# Designing a minibinder for a DUF3630 family protein from Alteromonadales

Target sequence: MQQINKVDLENNNLLLITFKQMWDQDDISDLSELIFSQFDGARIIEAVTGADRQYYRFNYHNEYLILHFESYSNACWLEPEDQQSSEKIADIGRYLQHNII

Starting binder, 80 residues: MLSKEEYLEILYELRYKLLRRMLPGLRDRERGRRTSPEFEKAFSIHKELYNLVKNMDNMSDEEVYEQFTRIKNQVEELLQ

Predicted structure:
């Protein structure tokens, strides 16, 4: 079972998220559910699956944020859609860190 | 001598360092921009690390040590 391993907030505009095990593209739906289960108030606007990338655009307390997955690099990151500093990203980061064991 | 769990712990820390190096390039690709040679090297090392993690259970202790050491050295060289 996957668990969140590490969450790093960079410059108040980027969360880098790692999981305890390597994952592939087939895991992304479950990983997104894991992440979104850690906090309330997210409303998913768009979920896009493409050949090179997959992302979830969502609203969280009047901010639009994007959760990115890139399977070839095993990368997962969360950023504001406009890439500006966000208190909401910091709040999400704290919720995700709270559940790391 | 390291257990497989200890190898994985270190490999996942190395993965984290690689991801931090790769992330600007991943964000650039999302915007249709070119990536750097540094990104491409980090990406290549990450693929090697991923393969080690996936194959570790089917490798001898000596093979794991050799591949682990090679990957660790590549990461350290990249991040100097």
């Amino acid at each position: 079972m996957q668990q969140i391993n590490k969450v790093d907030l960079e410059n108040n505009n980027l969360l880098l998220i790692t999981f305890k095990q390597m994952w592939d593209q087939d895991d992304i739906s479950d990983l997104s559910e894991l992440i979104f289960s850690q906090f309330d108030g997210a409303r998913i606007i768009e979920a896009v699956t493409g050949a090179d990338r997959q992302y979830y655009r969502f609203n969280y307390h009047n901010e639009y944020l994007i959760l990115h997955f890139e399977s070839y690099s095993n990368a997962c990151w969360l950023e504001p859609e406009d890439q500006q500093s966000s208190e909401k990203i910091a709040d999400i980061g704290r919720y995700l860190q709270h559940n790391i064991i | 001598m390291l257990s497989k769990e200890e190898y994985l712990e270190i490999l996942y820390e190395l993965r984290y360092k690689l991801l931090r190096r790769m992330l600007p390039g991943l964000r650039d690709r999302e915007r249709g921009r070119r990536t750097s040679p540094e990104f491409e090297k980090a990406f290549s090392i990450h693929k090697e690390l991923y393969n080690l993690v996936k194959n570790m259970d089917n490798m001898s202790d000596e093979e794991v040590y050799e591949q682990f050491t090679r990957i660790k050295n590549q990461v350290e060289e990249l991040l100097q």

All structures and changes in binding described here are computed predictions, not measurements.

## L19->Y/E30->A/V53->L

Q: In the binder's first helix, L19 rests on target L16 and A75, while E30 lies against target R53, H68 and W77, forming a salt bridge with R53. In its second helix, V53 touches target M22. What does L19->Y/E30->A/V53->L do?

A: It is expected to hurt, so the starting binder remains the parent sequence. Y19 adds a hydrogen bond to the target's C76 backbone, A30 keeps only W77, and L53 still meets M22. The individual effects cannot yet be separated.

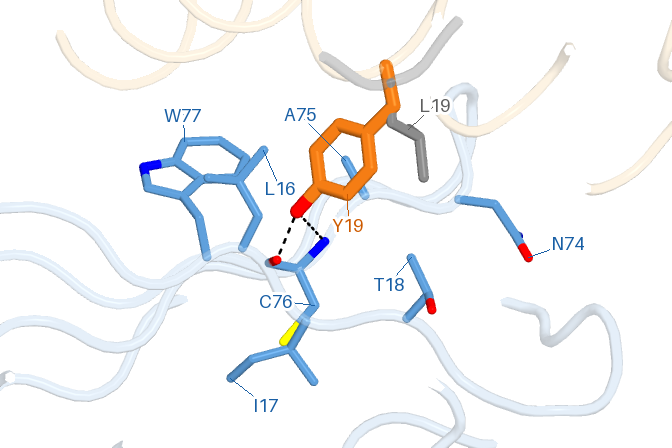
L19->Y near target L16, T18, A75 and C76, with the old side chain gray, the new one orange and target residues blue. These views use one predicted model apiece and draw its polar contacts as dashes; the description keeps to bonds found in a majority of the models.

## L26->M/R27->L/R31->Q/F43->R

Q: Binder L26 touches target S73 and W77, R27 pairs with target E79, R31 hydrogen-bonds to target Q83, and F43 covers target Y72 and S73. How does L26->M/R27->L/R31->Q/F43->R fare?

A: The design is predicted to be deleterious. The E79 salt bridge and Q83 hydrogen bond vanish, and binder L23 loses target L16 and W77. These losses may outweigh R43's new bond to the target's Y72 backbone.

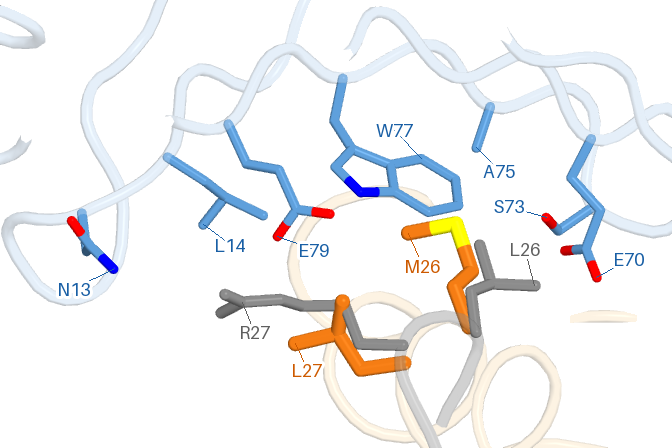
L26->M and R27->L beside target L14, S73, W77 and E79.

## Y12->F/R20->I/L26->I

Q: Binder Y12 sits against target Q21 and M22, R20 forms a salt bridge with target E10, and L26 meets target S73 and W77. What follows from Y12->F/R20->I/L26->I?

A: Predicted binding hardly changes, and the parent sequence stays. F12 and I26 preserve the old packing and extend it, while I20 only grazes the target. The salt bridge may be dispensable, or the extra packing may compensate.

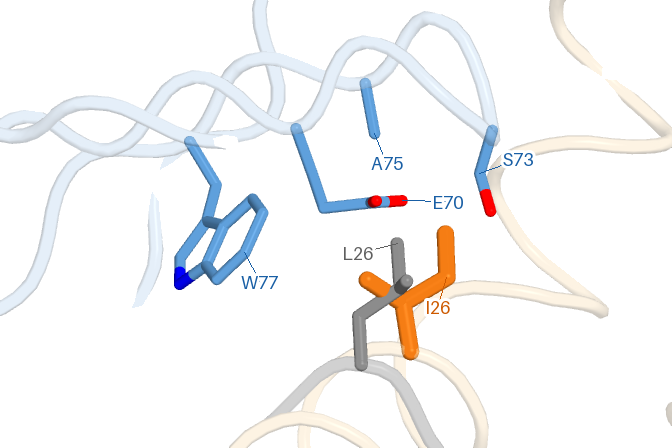
L26->I with target E70, S73, A75 and W77.

## Y50->W

Q: Y50, in the binder's second helix, leans on target M22. What does the larger ring of Y50->W do?

A: This replacement is predicted to be neutral and is not kept. W50 also reaches target N74, but binder Y12 and R15 lose M22, suggesting an even trade.

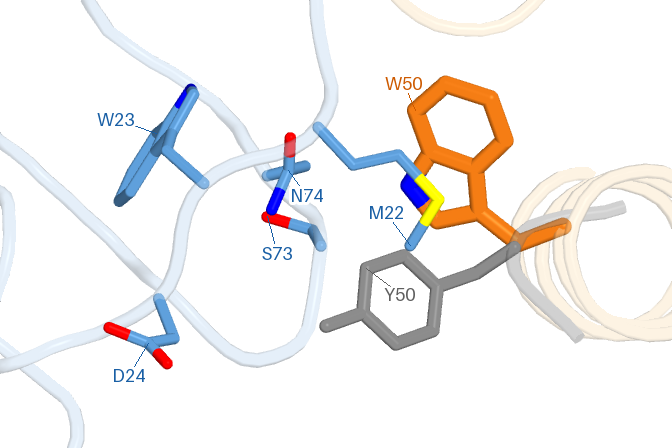
Y50->W near target M22 and N74.

## R20->L/L23->P/R27->E

Q: Binder R20 and R27 pair with target E10 and E79, and between them L23 nestles against target L14, L16 and W77. What about R20->L/L23->P/R27->E?

A: This is expected to hurt badly, and no reliable bound arrangement emerges. Proline lacks the backbone NH that a helix needs, and E27 would face another acid. Either could contribute, as could losing R20.

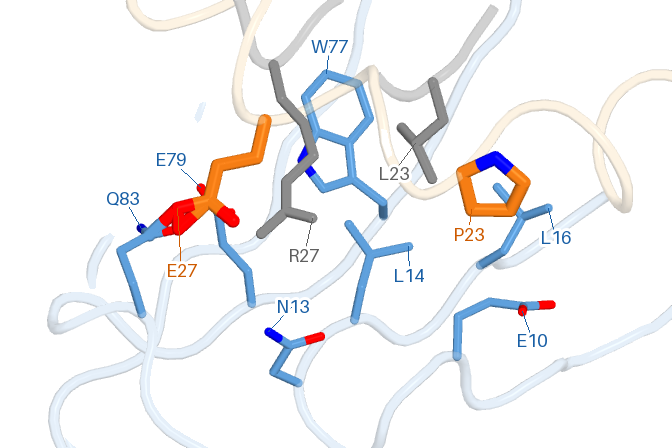
R27->E and L23->P with target L14, L16, W77 and E79.

## E30->A

Q: Binder E30 has its salt bridge to target R53 and also touches target H68 and W77. What does E30->A do alone?

A: It is expected to help, and the design becomes the parent sequence. A30 retains W77, and its backbone accepts a hydrogen bond from R53. Alanine suits helices and may fit this spot more comfortably. The first design's setback therefore probably came from L19->Y, V53->L or both.

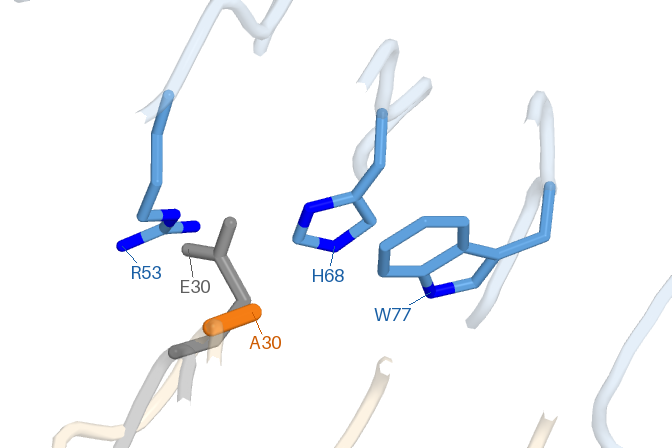
E30->A beside target R53, H68 and W77.

## R20->Y/R29->K/R31->M

Q: Three binder arginines now pair with target acids: R20 with D8 and E10, R29 with E70, and R31 with E79. How does R20->Y/R29->K/R31->M compare?

A: It is predicted to be strongly deleterious. Y20 hydrogen-bonds to E10, but K29 only brushes E70 and M31 makes no lasting contact. Giving up these salt bridges together is a plausible cause on such an acidic surface.

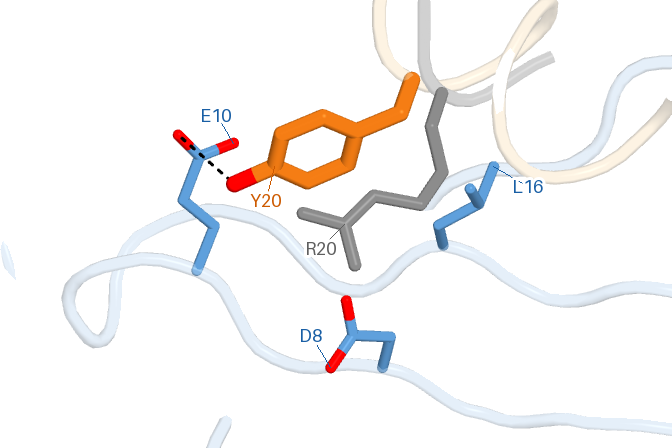
R20->Y with target D8, E10 and L16.

## Y12->W/R20->K/K47->R/L49->A

Q: Binder Y12 touches target Q21 and M22, and R20 pairs with target D8 and E10. In the second helix, K47 skims target Y72 and L49 skims target M22. What comes of Y12->W/R20->K/K47->R/L49->A?

A: The set is predicted to be beneficial, and all four replacements enter the parent sequence. W12, K20 and R47 keep their predecessors' partners, while A49 is clear of the target. Such similar contacts do not explain the gain.

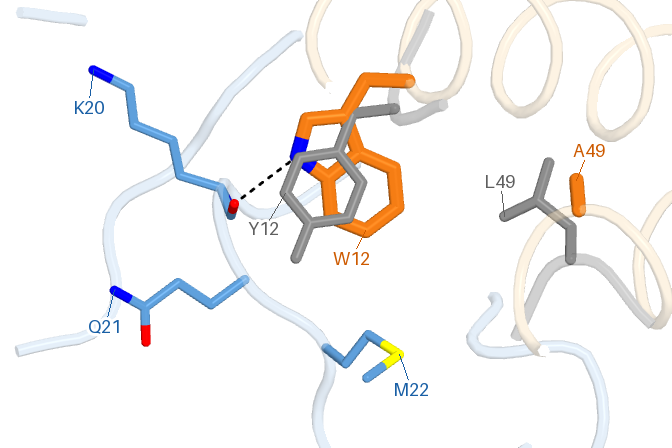
Y12->W and L49->A near target K20, Q21 and M22.

## F43->W

Q: From the binder's second helix, F43 lies on target Y72 and S73. What is the effect of F43->W?

A: The replacement is expected to hurt. W43 touches the same residues, so the contacts offer no clear reason, though the bulkier ring may fit less easily.

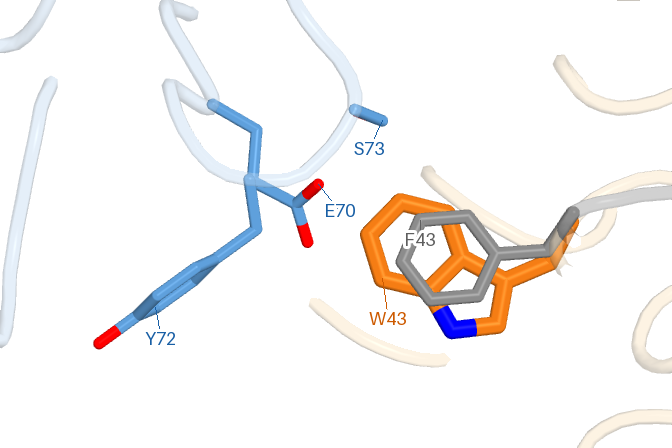
F43->W against target E70, Y72 and S73.

## A30->I

Q: Binder A30 presents its methyl group to target W77. How does A30->I fare?

A: It is predicted to be deleterious, even though I30 also reaches target R53 and H68. Alanine has now outperformed both glutamate and isoleucine in direct comparisons, which suggests this site prefers a small side chain.

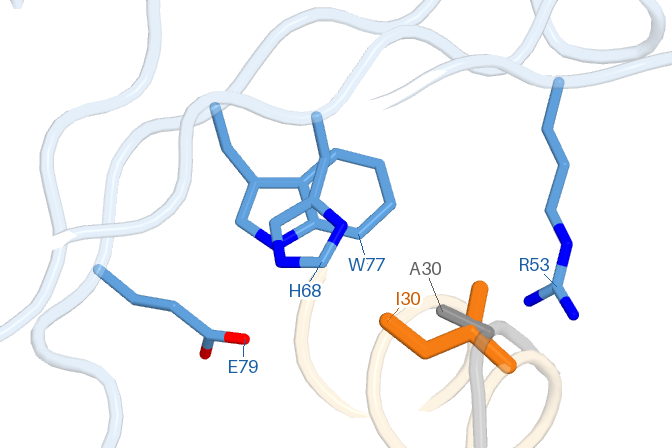
A30->I beside target R53, H68 and W77.

## L19->E/L23->Q/A30->V/V53->A

Q: Binder L19 touches target L16, L23 covers target L14, L16 and W77, A30 meets target W77, and V53 meets target M22. What happens with L19->E/L23->Q/A30->V/V53->A?

A: A large loss of binding is predicted, and the binder cannot be placed with confidence. Polar groups at 19 and 23 would be costly to bury against the target's hydrophobic strand residues. That is a likely reason, although the other replacements may add to it.

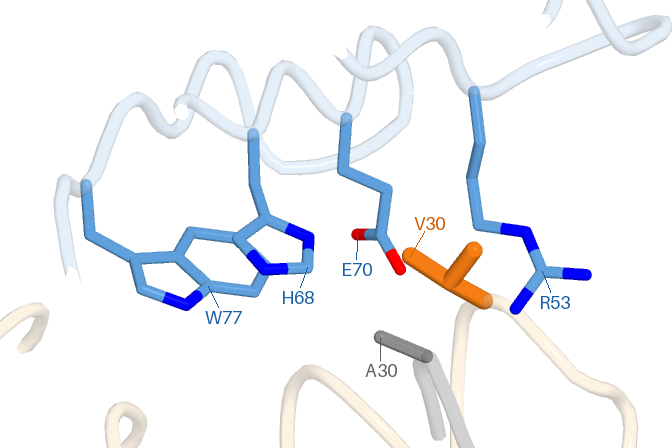
A30->V, laid onto the parent sequence's pose, near target R53, H68 and W77.

## R15->H/Y16->S/R31->F

Q: Binder R15 bonds to the target's N74 backbone. Y16 lies across target K6, D8 and L16, hydrogen-bonding to D8, and R31 engages target E79 and Q83. What does R15->H/Y16->S/R31->F change?

A: Overall it is predicted to be neutral, and the parent sequence stands. S16 almost leaves the interface, and F31 keeps only Q83. H15 bonds to the backbone of target S73 and N74, and binder W12 gains packing, perhaps offsetting the losses.

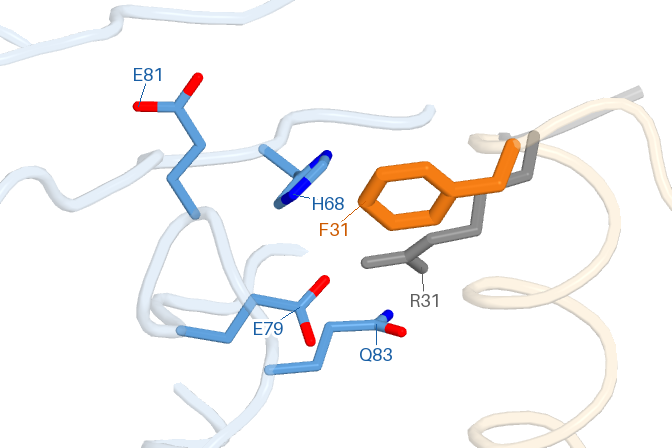
R31->F near target E79 and Q83.

## N58->E

Q: N58 sits in a binder loop, with no persistent target contact. Does N58->E matter?

A: It is expected to make no real difference and is not carried forward. E58 also stays off the target, probably too far away for its charge to count.

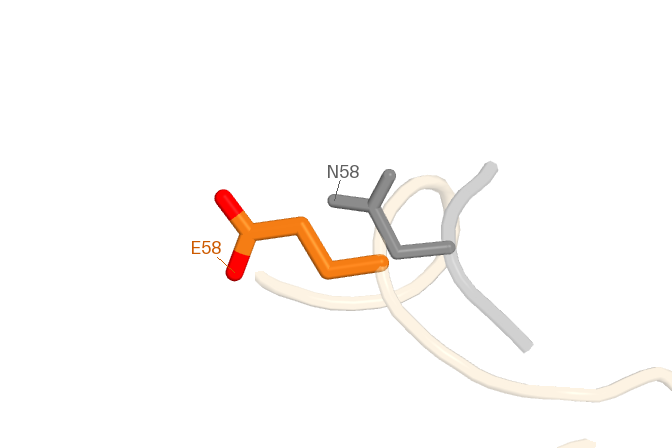
N58->E, with no target residue close enough to draw.

## Y16->E/L26->M/R31->N

Q: Binder Y16 covers target K6, D8 and L16, L26 touches target W77, and R31 pairs with target E79. What is the outcome of Y16->E/L26->M/R31->N?

A: The design is expected to hurt considerably. E16 pairs with K6, but binder E13 loses that partner. M26 keeps W77, while N31 gives up E79. Since serine was tolerated at 16 in another combination, placing an acid near target D8 may matter more than losing the ring.

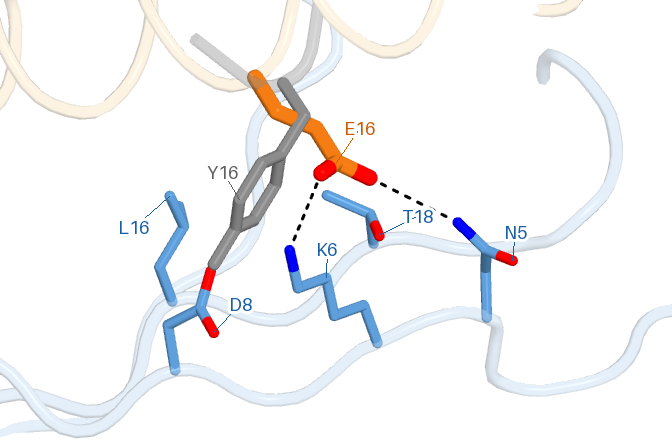
Y16->E among target N5, K6, D8 and L16.

## Y16->F/E48->Q/Y50->I

Q: Binder Y16 offers its hydroxyl to target D8, E48 has no regular target partner, and Y50 touches target M22 and N74. How does Y16->F/E48->Q/Y50->I do?

A: It is predicted to be beneficial and becomes the parent sequence. F16 loses the hydrogen bond but keeps the packing and adds target T18. I50 retains M22, and Q48 remains off the interface. Broader ring packing or less negative charge could be responsible, but neither is tested alone.

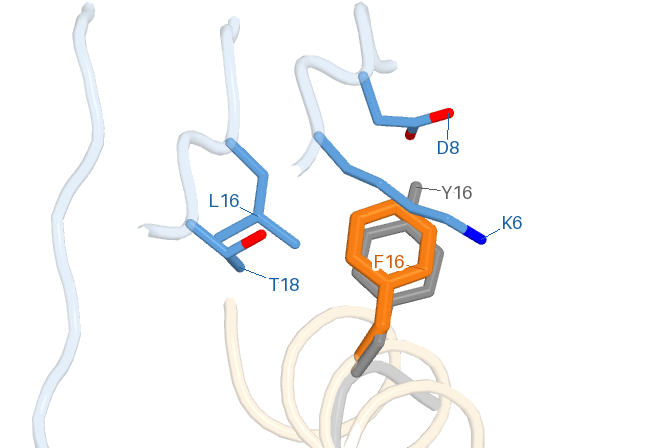
Y16->F over target K6, D8, L16 and T18.

## E13->D/R27->H/R31->K

Q: Binder E13 pairs with target K6, while R27 and R31 both pair with target E79. What about E13->D/R27->H/R31->K?

A: These replacements are expected to neither help nor hurt, and are left behind. D13 and K31 preserve their salt bridges, and H27 hydrogen-bonds to E79. Retaining these partners may be enough, even though binder K20 loses target D8 and E10.

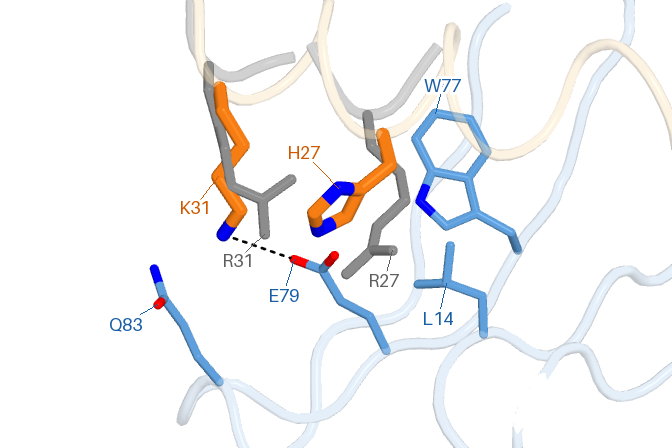
R27->H and R31->K near target L14, W77 and E79.

## W12->S/F43->L/I50->M

Q: Binder W12 bonds to the target's F19 backbone and lies along target K20, Q21 and M22. F43 covers target Y72 and S73, and I50 touches target M22. What does W12->S/F43->L/I50->M bring?

A: It is expected to help, and all three join the parent sequence. S12 hydrogen-bonds to target N5, L43 keeps its partners, and M50 extends to target S73 and N74. Binder R47 now bonds to the target's Y72 backbone. The second helix may be seating better, though no single replacement can take the credit.

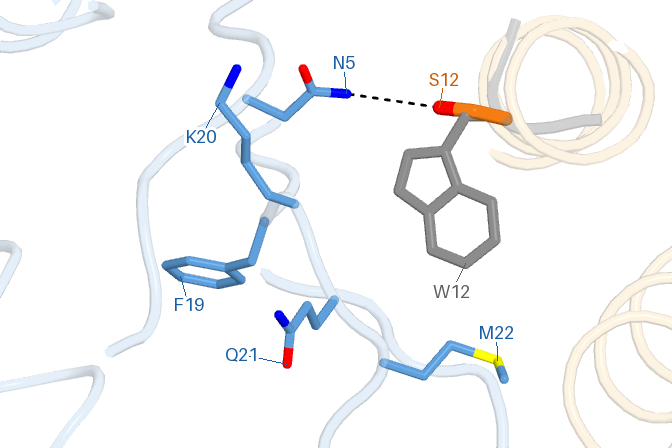
W12->S with target N5, F19, Q21 and M22.

## R15->D/F16->Y/L19->K/R21->F

Q: Binder R15 touches target M22, F16 spans target K6, D8, L16 and T18, and L19 rests on target L16 and A75. R21 has no stable target contact. How does R15->D/F16->Y/L19->K/R21->F compare?

A: The combination is predicted to be deleterious. D15 loses M22, and F21 finds no partner. Y16 bonds to D8 but leaves L16 and T18, while K19 bonds to the backbone of target S73 and N74. These bonds may not repay the lost packing and the charge placed at a hydrophobic site.

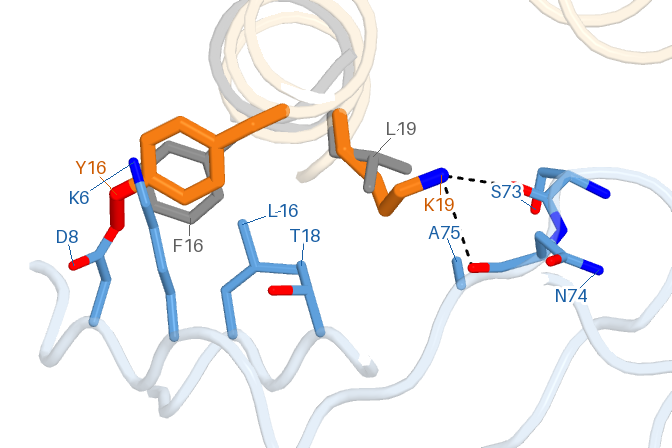
L19->K and F16->Y near target D8, L16, N74 and A75.

## E13->I/F16->V/R29->V/V53->F

Q: Binder E13 now only grazes target K6, F16 covers target K6, D8, L16 and T18, R29 pairs with target E70, and V53 touches target M22. What results from E13->I/F16->V/R29->V/V53->F?

A: This is expected to hurt, so the parent sequence is retained. V16 scarcely reaches the target, I13 and V29 lose contact, and F53 still meets M22. Losing ring packing and the E70 salt bridge together may account for it.

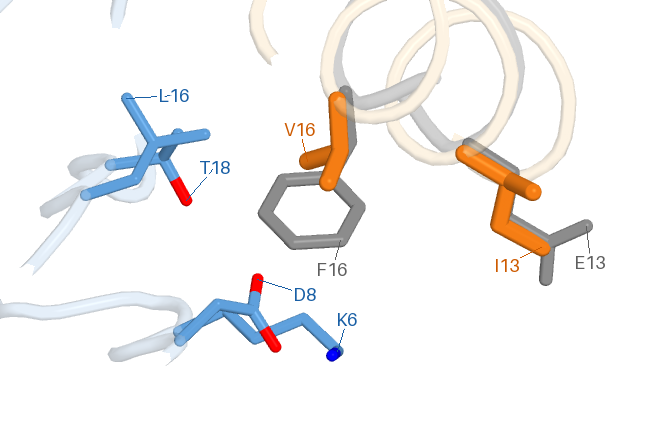
F16->V and E13->I beside target K6, D8, L16 and T18.

## What this target wants from a binder

The best design carries Y12->S/Y16->F/R20->K/E30->A/F43->L/K47->R/E48->Q/L49->A/Y50->M. It is predicted to bind far better than the starting binder, with a confidently modelled interface.

Final sequence: MLSKEEYLEILSELRFKLLKRMLPGLRDRARGRRTSPEFEKALSIHRQAMNLVKNMDNMSDEEVYEQFTRIKNQVEELLQ

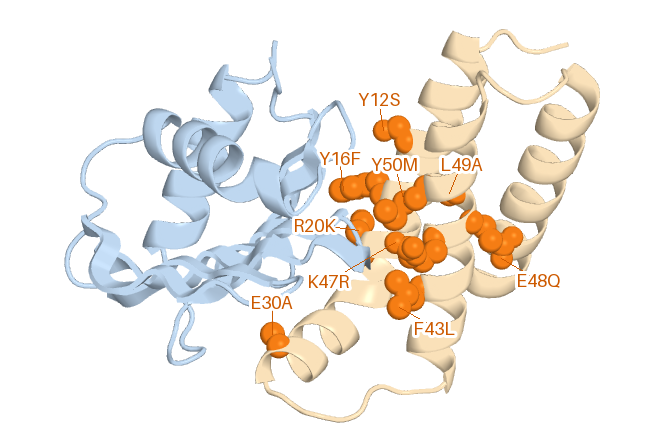
The final complex, with the target pale blue, the binder pale orange and the side chains that differ from the start as orange spheres.

The predictions favor a hydrophobic stripe along the binder's first helix: F16, L19, L23 and L26, covering target L14, L16, T18, A75 and W77. Every design that replaces L19 or L23 fares worse, though always with other changes present. At binder position 30, they favor a small alanine, the best-isolated lesson here.

Around that stripe, they favor positive side chains facing the target's acids, with binder R29 at E70 and binder R27 and R31 at E79. Some substitution is tolerated at 27 and 31. On the second helix, the favored set is L43, H46 and R47 against target Y72 and S73, with M50, V53 and K54 around target M22.

The predictions argue against extra bulk at binder positions 30 and 43 and, less directly, against proline or polar residues at 19 and 23, acids at 16 or 27, and removing several salt bridges at once.